# Side-chain replacements in a nanobody against a molybdopterin synthase sulfur carrier

The starting design is a nanobody (VHH) modelled with all three CDRs against a patch of strands and loops on its target, the molybdopterin synthase sulfur carrier subunit from Basidiomycota.

Target sequence: MSRPTITVLYFASASTATGLTTETVPIPESGQTLSELATILTARHPNASNLKEILDSSQWSVDCEMIDEPEKLVLKGGEEVAVICPVSGG

Starting nanobody: EVQLVESGGGLVQPGRSLTLSCAASGSISSQYDMGWYRQAPGKQRELVAAIRVSGTKYADSVKGRFTISRDNAKNSIYLQMNSLRPEDTALYYCARIDFGGFLHKYWGQGTQVTVSS

Backbone model:
């Protein structure tokens, strides 16, 4: 159990879809690119059929800061990641 | 709408202690982050300490000297500041981060802490 973890916060439709308000998620020791997290969370919740759509249209915050370019941020462990605006038409 | 009221600032000598309080009113959910930020003259606002759902975080400059705590019954957070130094002089702000719908940051008016001999 030596893998680093992050804490994911779910709100609104993401919380409804997962049935959770928080989740501790292990990540690789080499790091986890934030933009890939939606795929990982979807795989962890196979019964939440609409979760991928919710996450793909969401914004993300890490450690209380909104992240403009999630493809450039690498999570190392210990971060708090919040799913913001889980359903958006634009 | 969240309202934040800080108190407890003042003028103290180096090496002394102060306790800051922040009372929150309005809609308070169980899942939000709160913290203390400070801004010294001519500097940018910086995080001092946060109580997050995931745990407590401190700026390196205050570790071992400052302690953040929460009293959910009073909807309040506190900052115990020990071994104060002149470089701790700043306007201290309580902040709350709500994640519902959009990221919303709420700030108090600030309370001045001045550490001077």
């Amino acid at each position: 159990m030596s893998r680093p973890t992050i804490t994911v916060l779910y709100f609104a439709s993401a919380s409804t879809a997962t049935g959770l308000t928080t989740e501790t998620v292990p990540i690789p020791e080499s790091g986890q690119t934030l933009s890939e997290l939606a795929t990982i969370l979807t795989a962890r919740h196979p019964n939440a059929s609409n979760l991928k759509e919710i996450l793909d249209s969401s914004q993300w915050s890490v450690d209380c800061e909104m992240i403009d370019e999630p493809e450039k941020l690498v999570l190392k462990g210990g971060e708090e990641v919040a799913v913001i605006c889980p359903v958006s038409g634009g | 709408e969240v309202q934040l009221v800080e108190s407890g600032g003042g003028l103290v000598q180096p090496g002394r202690s102060l306790t800051l309080s922040c009372a929150a009113s309005g809609s308070i959910s169980s899942q939000y982050d709160m913290g203390w930020y400070r801004q010294a003259p001519g500097k940018q606002r910086e995080l001092v300490a946060a109580i997050r759902v995931s745990g407590t975080k401190y700026a390196d400059s205050v570790k071992g000297r400052f302690t953040i705590s929460r009293d959910n019954a009073k909807n309040s957070i506190y900052l115990q500041m020990n071994s104060l130094r002149p470089e701790d002089t700043a306007l201290y702000y309580c902040a709350r981060i709500d994640f519902g719908g959009f990221l919303h940051k709420y700030w108090g008016q600030g309370t001045q802490v001045t550490v001077s001999s």

Residues are numbered sequentially along each chain, with no antibody numbering scheme. All structures and outcomes here come from computation, and none from experiment.

Part of the site is hydrophobic. The binder's F99, in CDR3, lies against target L9, F11, A82 and I84, while binder V53 touches target L9 and binder Q31 touches target F11. Also in CDR3, I97 and L103 meet target C64 and M66, respectively.

Much of the rest is acidic. Binder R52 forms a salt bridge with target D63, binder K105 forms one with target E65, and binder S54 hydrogen-bonds to target E80. The binder's D33 rests on target C64, close to the like charge of E80.

Each variant is made from the best design so far, called the baseline, and compared with it.

## 1. K to A at position 105

With K to A at position 105, in CDR3, the variant ranks lower than the starting design. The lysine pairs with target E65, and alanine has neither the charge nor the reach to do so. The variant cannot be placed on the target with confidence, so the missing salt bridge is only the likely cause. K105 stays.

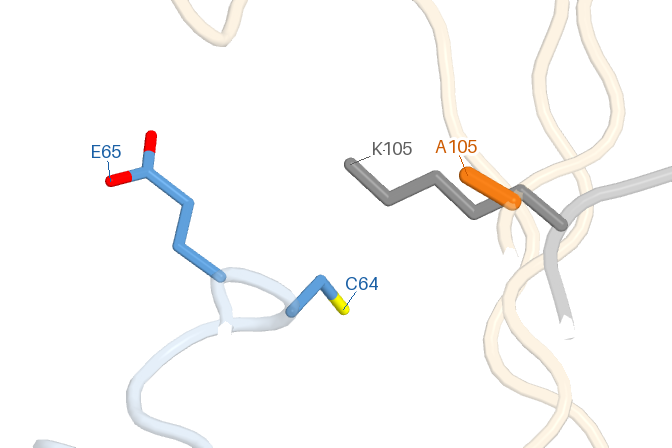
K to A at position 105, with the old side chain in gray, the new one in orange, and target C64 and E65 in blue. Here and below, any dashes link polar atoms that lie close in one sampled model; the text goes by what most predictions agree on, which may be fewer bonds.

## 2. S to G at position 54

In CDR2, S to G at position 54 leaves computed binding about the same. Serine touches target T7 and E80 and hydrogen-bonds to E80 through both its side chain and its backbone. Glycine retains only the backbone bond, which suggests that the hydroxyl adds little on balance. The baseline keeps serine.

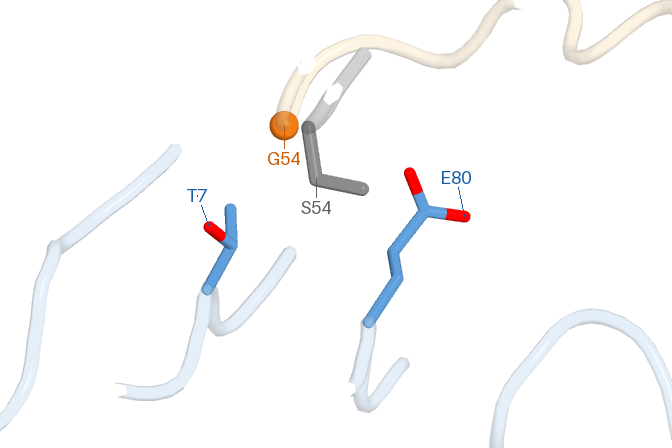
S to G at position 54, beside target T7 and E80.

## 3. H to P at position 104

H to P at position 104 gives a predicted loss. This CDR3 histidine has no consistent contact with the target, yet the proline variant has no reliable modelled pose. Proline restricts the backbone and removes an amide hydrogen, so it may distort the stretch that presents the binder's L103 and K105. A residue can matter without touching the target, and H104 is retained.

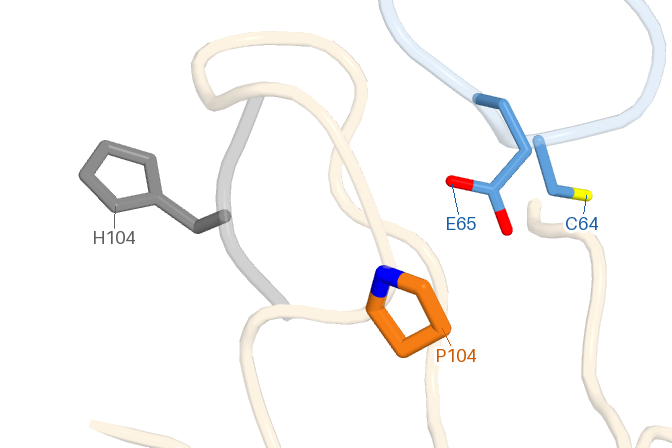
H to P at position 104, overlaid on the earlier design's pose near target C64 and E65.

## 4. Q to I at position 31

The replacement of Q to I at position 31, in CDR1, ranks about level with the baseline. Glutamine lies against target F11, and isoleucine does the same. A hydrophobic side chain is a reasonable partner for an aromatic ring, but it brings no evident advantage here and is not carried forward.

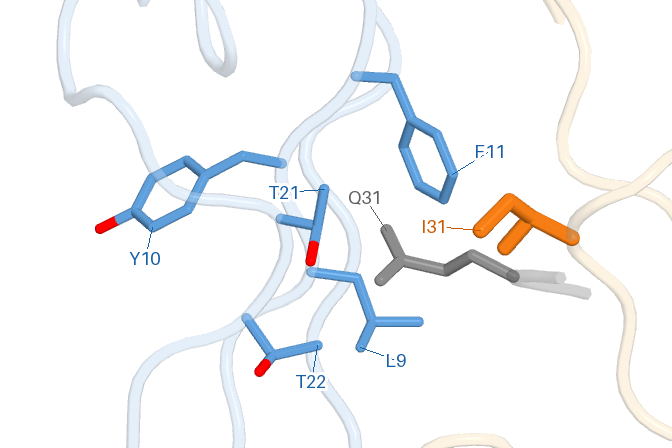
Q to I at position 31, with target L9, Y10, F11, T21 and T22.

## 5. Q to H at position 31

Q to H at position 31 makes little difference to the prediction. Histidine touches target T21 in place of F11. Since glutamine, isoleucine and histidine fare alike, the contact between this position and F11 appears dispensable. The starting design remains the baseline.

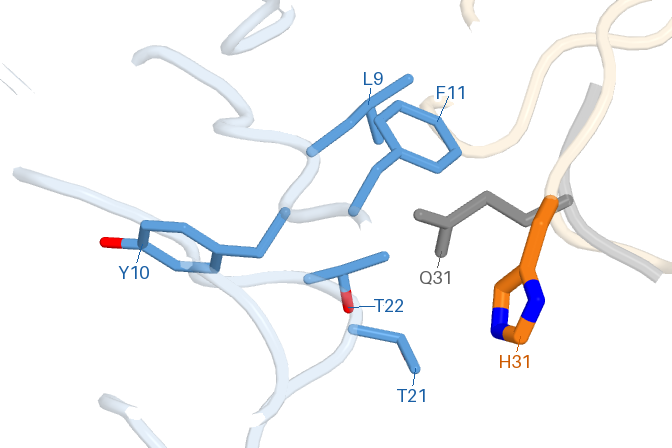
Q to H at position 31, among target residues including F11 and T21.

## 6. S to D at position 54

Computed binding goes down with S to D at position 54. The serine sits against target T7 and E80, while the aspartate variant yields no trustworthy pose. Losing the hydroxyl is unlikely to be the whole reason, because glycine is tolerated. More plausibly, a larger, negatively charged side chain fits poorly beside the E80 carboxylate. Serine stays.

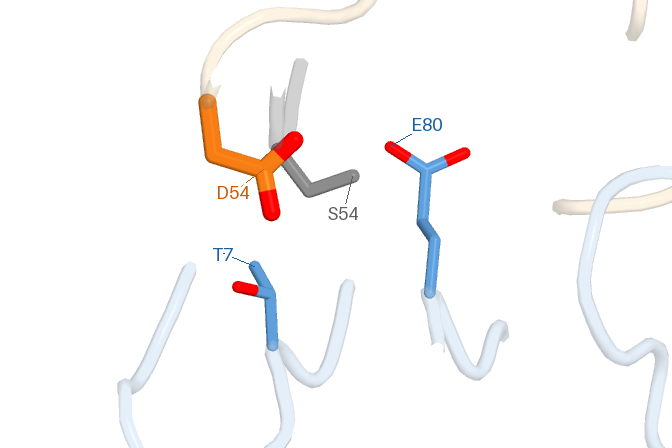
S to D at position 54, superimposed on the earlier design's pose with target T7 and E80.

## 7. V to I at position 53

V to I at position 53, in CDR2, comes out ahead in the prediction. Isoleucine preserves the valine's contact with target L9 and adds a backbone hydrogen bond to target E80. Elsewhere, binder R52 gains a hydrogen bond to the backbone of target G78, and binder Q31 loses touch with target F11.

The added carbon cannot form hydrogen bonds itself, so it probably helps by changing how CDR2 settles against the target. The baseline now carries I53.

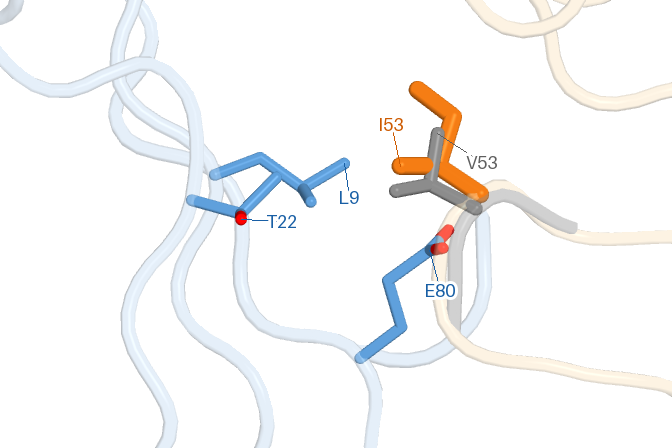
V to I at position 53, with target L9, T22 and E80.

## 8. L to P at position 103

With L to P at position 103, the variant scores far below the baseline. In the current model, this CDR3 leucine lies across target C64, E65 and M66. No dependable pose emerges for the proline variant. Proline probably both gives up that packing and bends the loop, which would fit a larger loss than at neighboring position 104. The replacement is dropped.

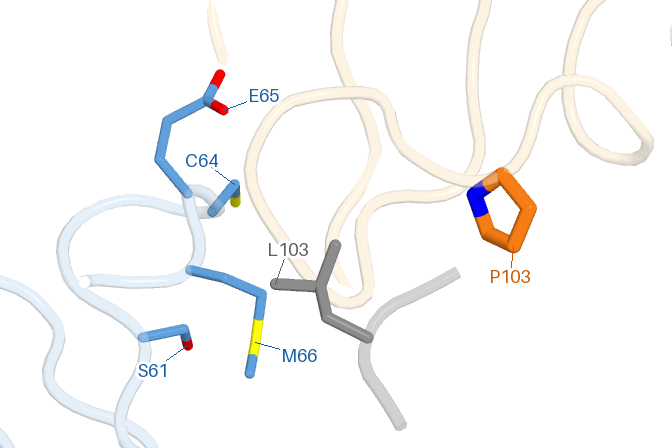
L to P at position 103, laid onto the earlier design's pose beside target S61, C64, E65 and M66.

## 9. I to L at position 53

I to L at position 53 produces neither a clear predicted gain nor a loss. Leucine still touches target L9 and also reaches F11, but the backbone hydrogen bond to target E80 disappears. These changes may offset each other. Both of these larger aliphatic residues seem to suit the position, and isoleucine remains in the baseline.

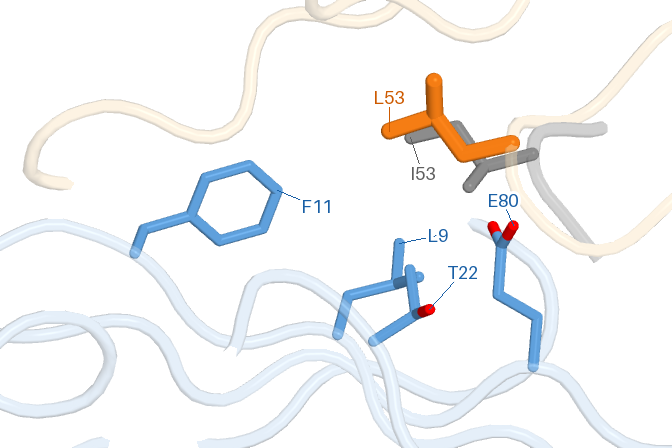
I to L at position 53, near target L9, F11, T22 and E80.

## 10. F to G at position 102

F to G at position 102, in CDR3, ranks higher than the baseline. The phenylalanine only grazes target Q59, I84 and V87, and glycine is similarly marginal against I84, C85 and V87. Binder R52 also loses its hydrogen bond to the target G78 backbone.

These contacts do not explain the gain. One possibility is that shedding a poorly buried ring and adding backbone freedom lets CDR3 sit more comfortably. G102 joins I53 in the baseline.

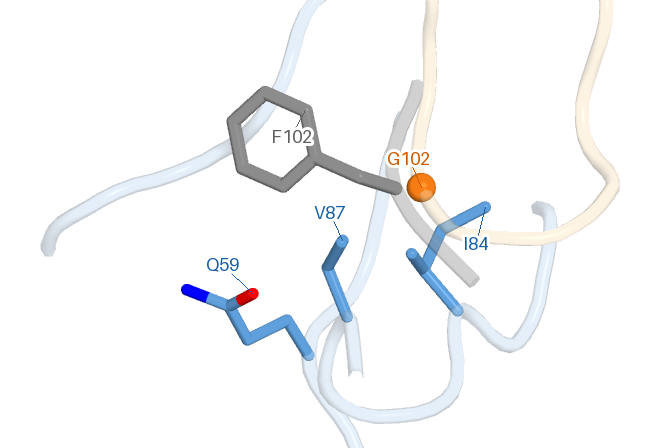
F to G at position 102, with target Q59, I84 and V87.

## 11. D to R at position 33

In CDR1, D to R at position 33 brings a large predicted loss. Arginine keeps the contact with target C64 and turns the like-charge pairing with target E80 into a salt bridge. Binder R52 regains its bond to the target G78 backbone and binder I53 reaches target T22, while binder S54 stops packing against E80.

Most of that looks favorable, so the contacts do not account for the result. A long cationic side chain might be hard to accommodate where R52 and S54 already engage E80. D33 stays.

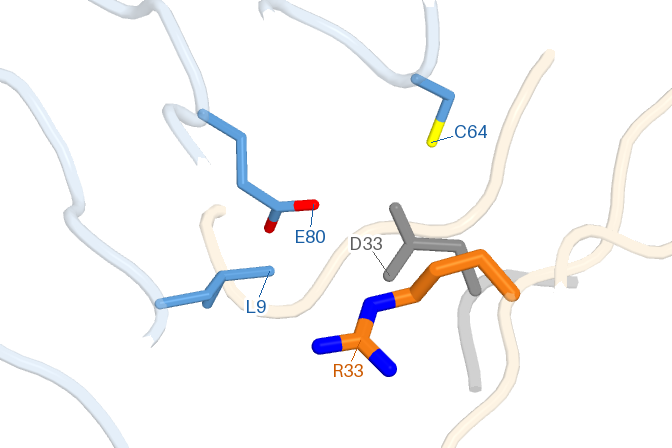
D to R at position 33, beside target L9, C64 and E80.

## 12. K to T at position 57

The variant with K to T at position 57 comes out behind in the prediction. In the baseline, this CDR2 lysine forms a salt bridge with target D63, whereas the short, neutral threonine makes no lasting target contact. Binder R52 picks up some packing against D63, apparently too little to compensate. D63 seems to benefit from having both cationic partners, and K57 is kept.

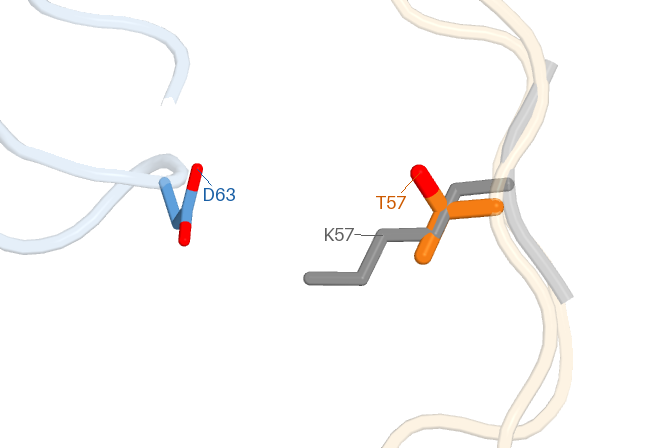
K to T at position 57, with target D63.

## 13. R to M at position 52

R to M at position 52 sends computed binding sharply down. This CDR2 arginine forms a salt bridge with target D63 and lies against target E80. Methionine is also long and flexible, but it is uncharged, and the variant's placement is uncertain. The guanidinium group is probably what makes arginine valuable here, and the baseline retains it.

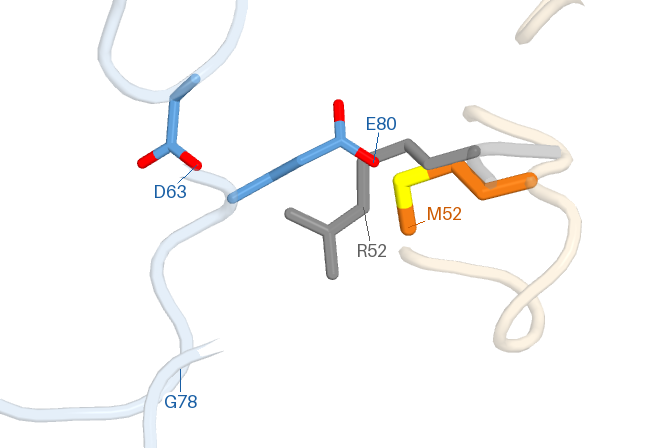
R to M at position 52, overlaid on the earlier design's pose with target D63, G78 and E80.

## 14. L to F at position 103

With L to F at position 103, the variant scores above the baseline. Leucine at this stage touches target C64 and M66. Phenylalanine keeps both and extends to S61, E65 and I84, so the broad ring appears to fill this surface better.

Other contacts shift too. The binder's framework residue Y37 gains a hydrogen bond to target E65, binder R52 bonds to the target G78 backbone again, and binder K57 settles against target D63. Binder K105 gives up its packing against target C64. F103 is carried forward with I53 and G102.

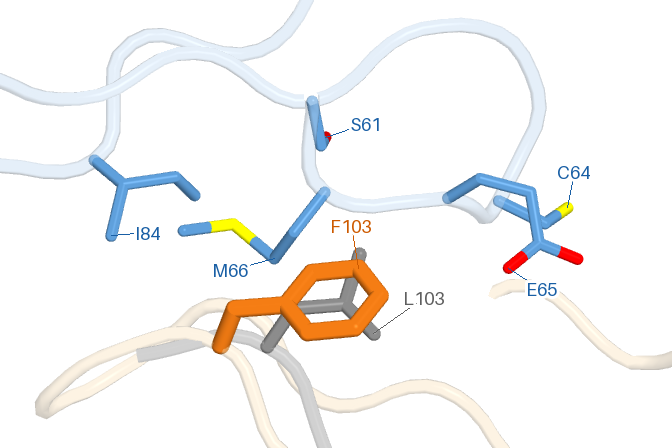
L to F at position 103, among target S61, C64, E65, M66 and I84.

## 15. R to M at position 52, with F103 present

R to M at position 52, now made in the F103 baseline, ranks far lower. Here the arginine has its salt bridge to target D63, its contact with E80 and its hydrogen bond to the G78 backbone. The methionine variant again lacks a convincing pose. The broader CDR3 packing apparently cannot stand in for this polar anchor, so R52 stays.

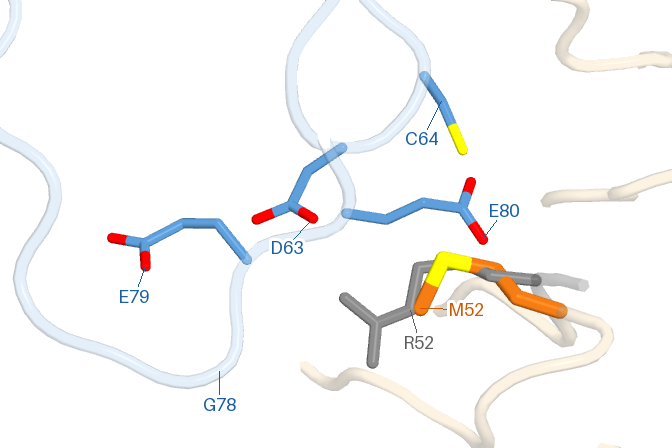
R to M at position 52, superimposed on the earlier design's pose near target D63, C64, G78, E79 and E80.

## 16. D to N at position 33

D to N at position 33 falls far behind in the prediction. Asparagine is nearly the same size as aspartate, keeps the contact with target C64, and offers target E80 a hydrogen bond in place of a like charge. The contacts leave this loss unexplained. It also shows that bulk and positive charge, the obvious objections to arginine, cannot be a general explanation for this position. The baseline is unchanged.

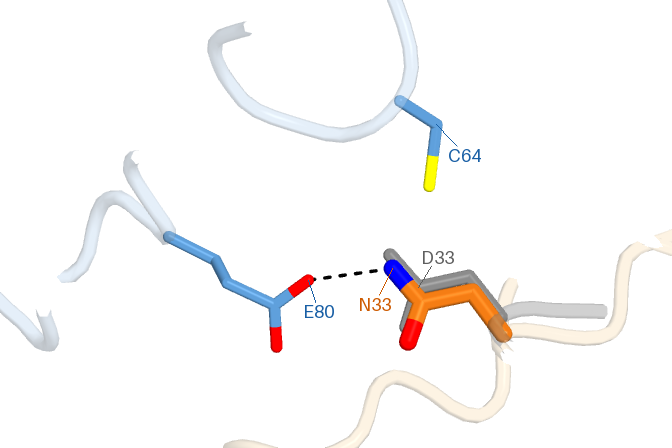
D to N at position 33, with target C64 and E80.

## 17. D to A at position 33

For D to A at position 33, computed binding holds about steady. Alanine only brushes target C64, and binder F99 loses its contact with target L9.

A negative charge therefore seems unnecessary here. Both replacements that rank far lower donate hydrogen bonds and engage target E80, whereas aspartate and alanine do not. Engaging E80 from this position may be unfavorable, though the mechanism is unclear. Aspartate is retained.

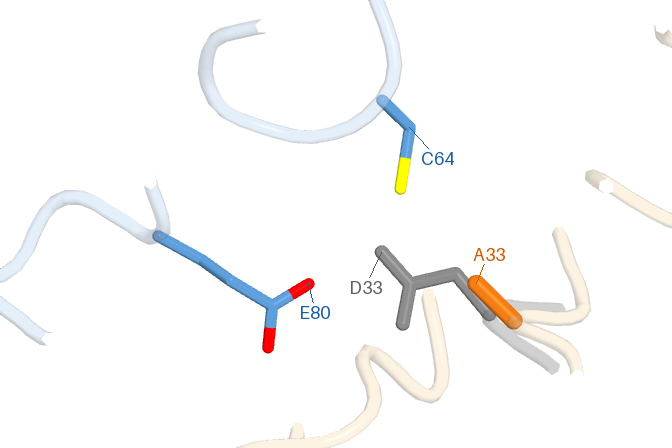
D to A at position 33, beside target C64 and E80.

## The final design and what the predictions favor

The best design overall is variant 14, which combines V to I at position 53, F to G at position 102 and L to F at position 103. It ranks far higher than the starting design, and its interface is predicted with confidence.

Final nanobody: EVQLVESGGGLVQPGRSLTLSCAASGSISSQYDMGWYRQAPGKQRELVAAIRISGTKYADSVKGRFTISRDNAKNSIYLQMNSLRPEDTALYYCARIDFGGGFHKYWGQGTQVTVSS

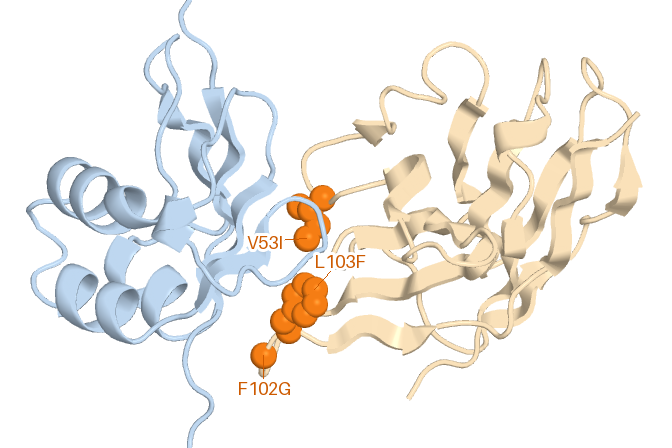
The whole final complex, with the target in pale blue, the binder in pale orange, and the side chains that differ from the start as orange spheres.

The predictions favor long, positively charged side chains facing the target's acidic loop: binder R52 and K57 against D63, and binder K105 against E65. The neutral replacements tried at these positions all lower predicted binding, most severely at 52.

They also favor substantial hydrophobic side chains where there is surface to cover. Isoleucine at binder position 53 outranks valine against target L9, with leucine about as good. Phenylalanine at 103 outranks leucine, spanning target S61, C64 through M66, and I84. Binder F99 covers the hydrophobic patch, while binder I97 and Y37 meet the loop around target C64, though no variant tests these three.

Small residues are favored at other binder positions: glycine over phenylalanine at 102, and either serine or glycine at 54. Position 33 accepts aspartate or alanine, and position 31 tolerates every residue tried.

The replacements the predictions argue against include proline at 103 or 104, aspartate at 54, and arginine or asparagine at 33, however attractive their new bonds to target E80 look in a model.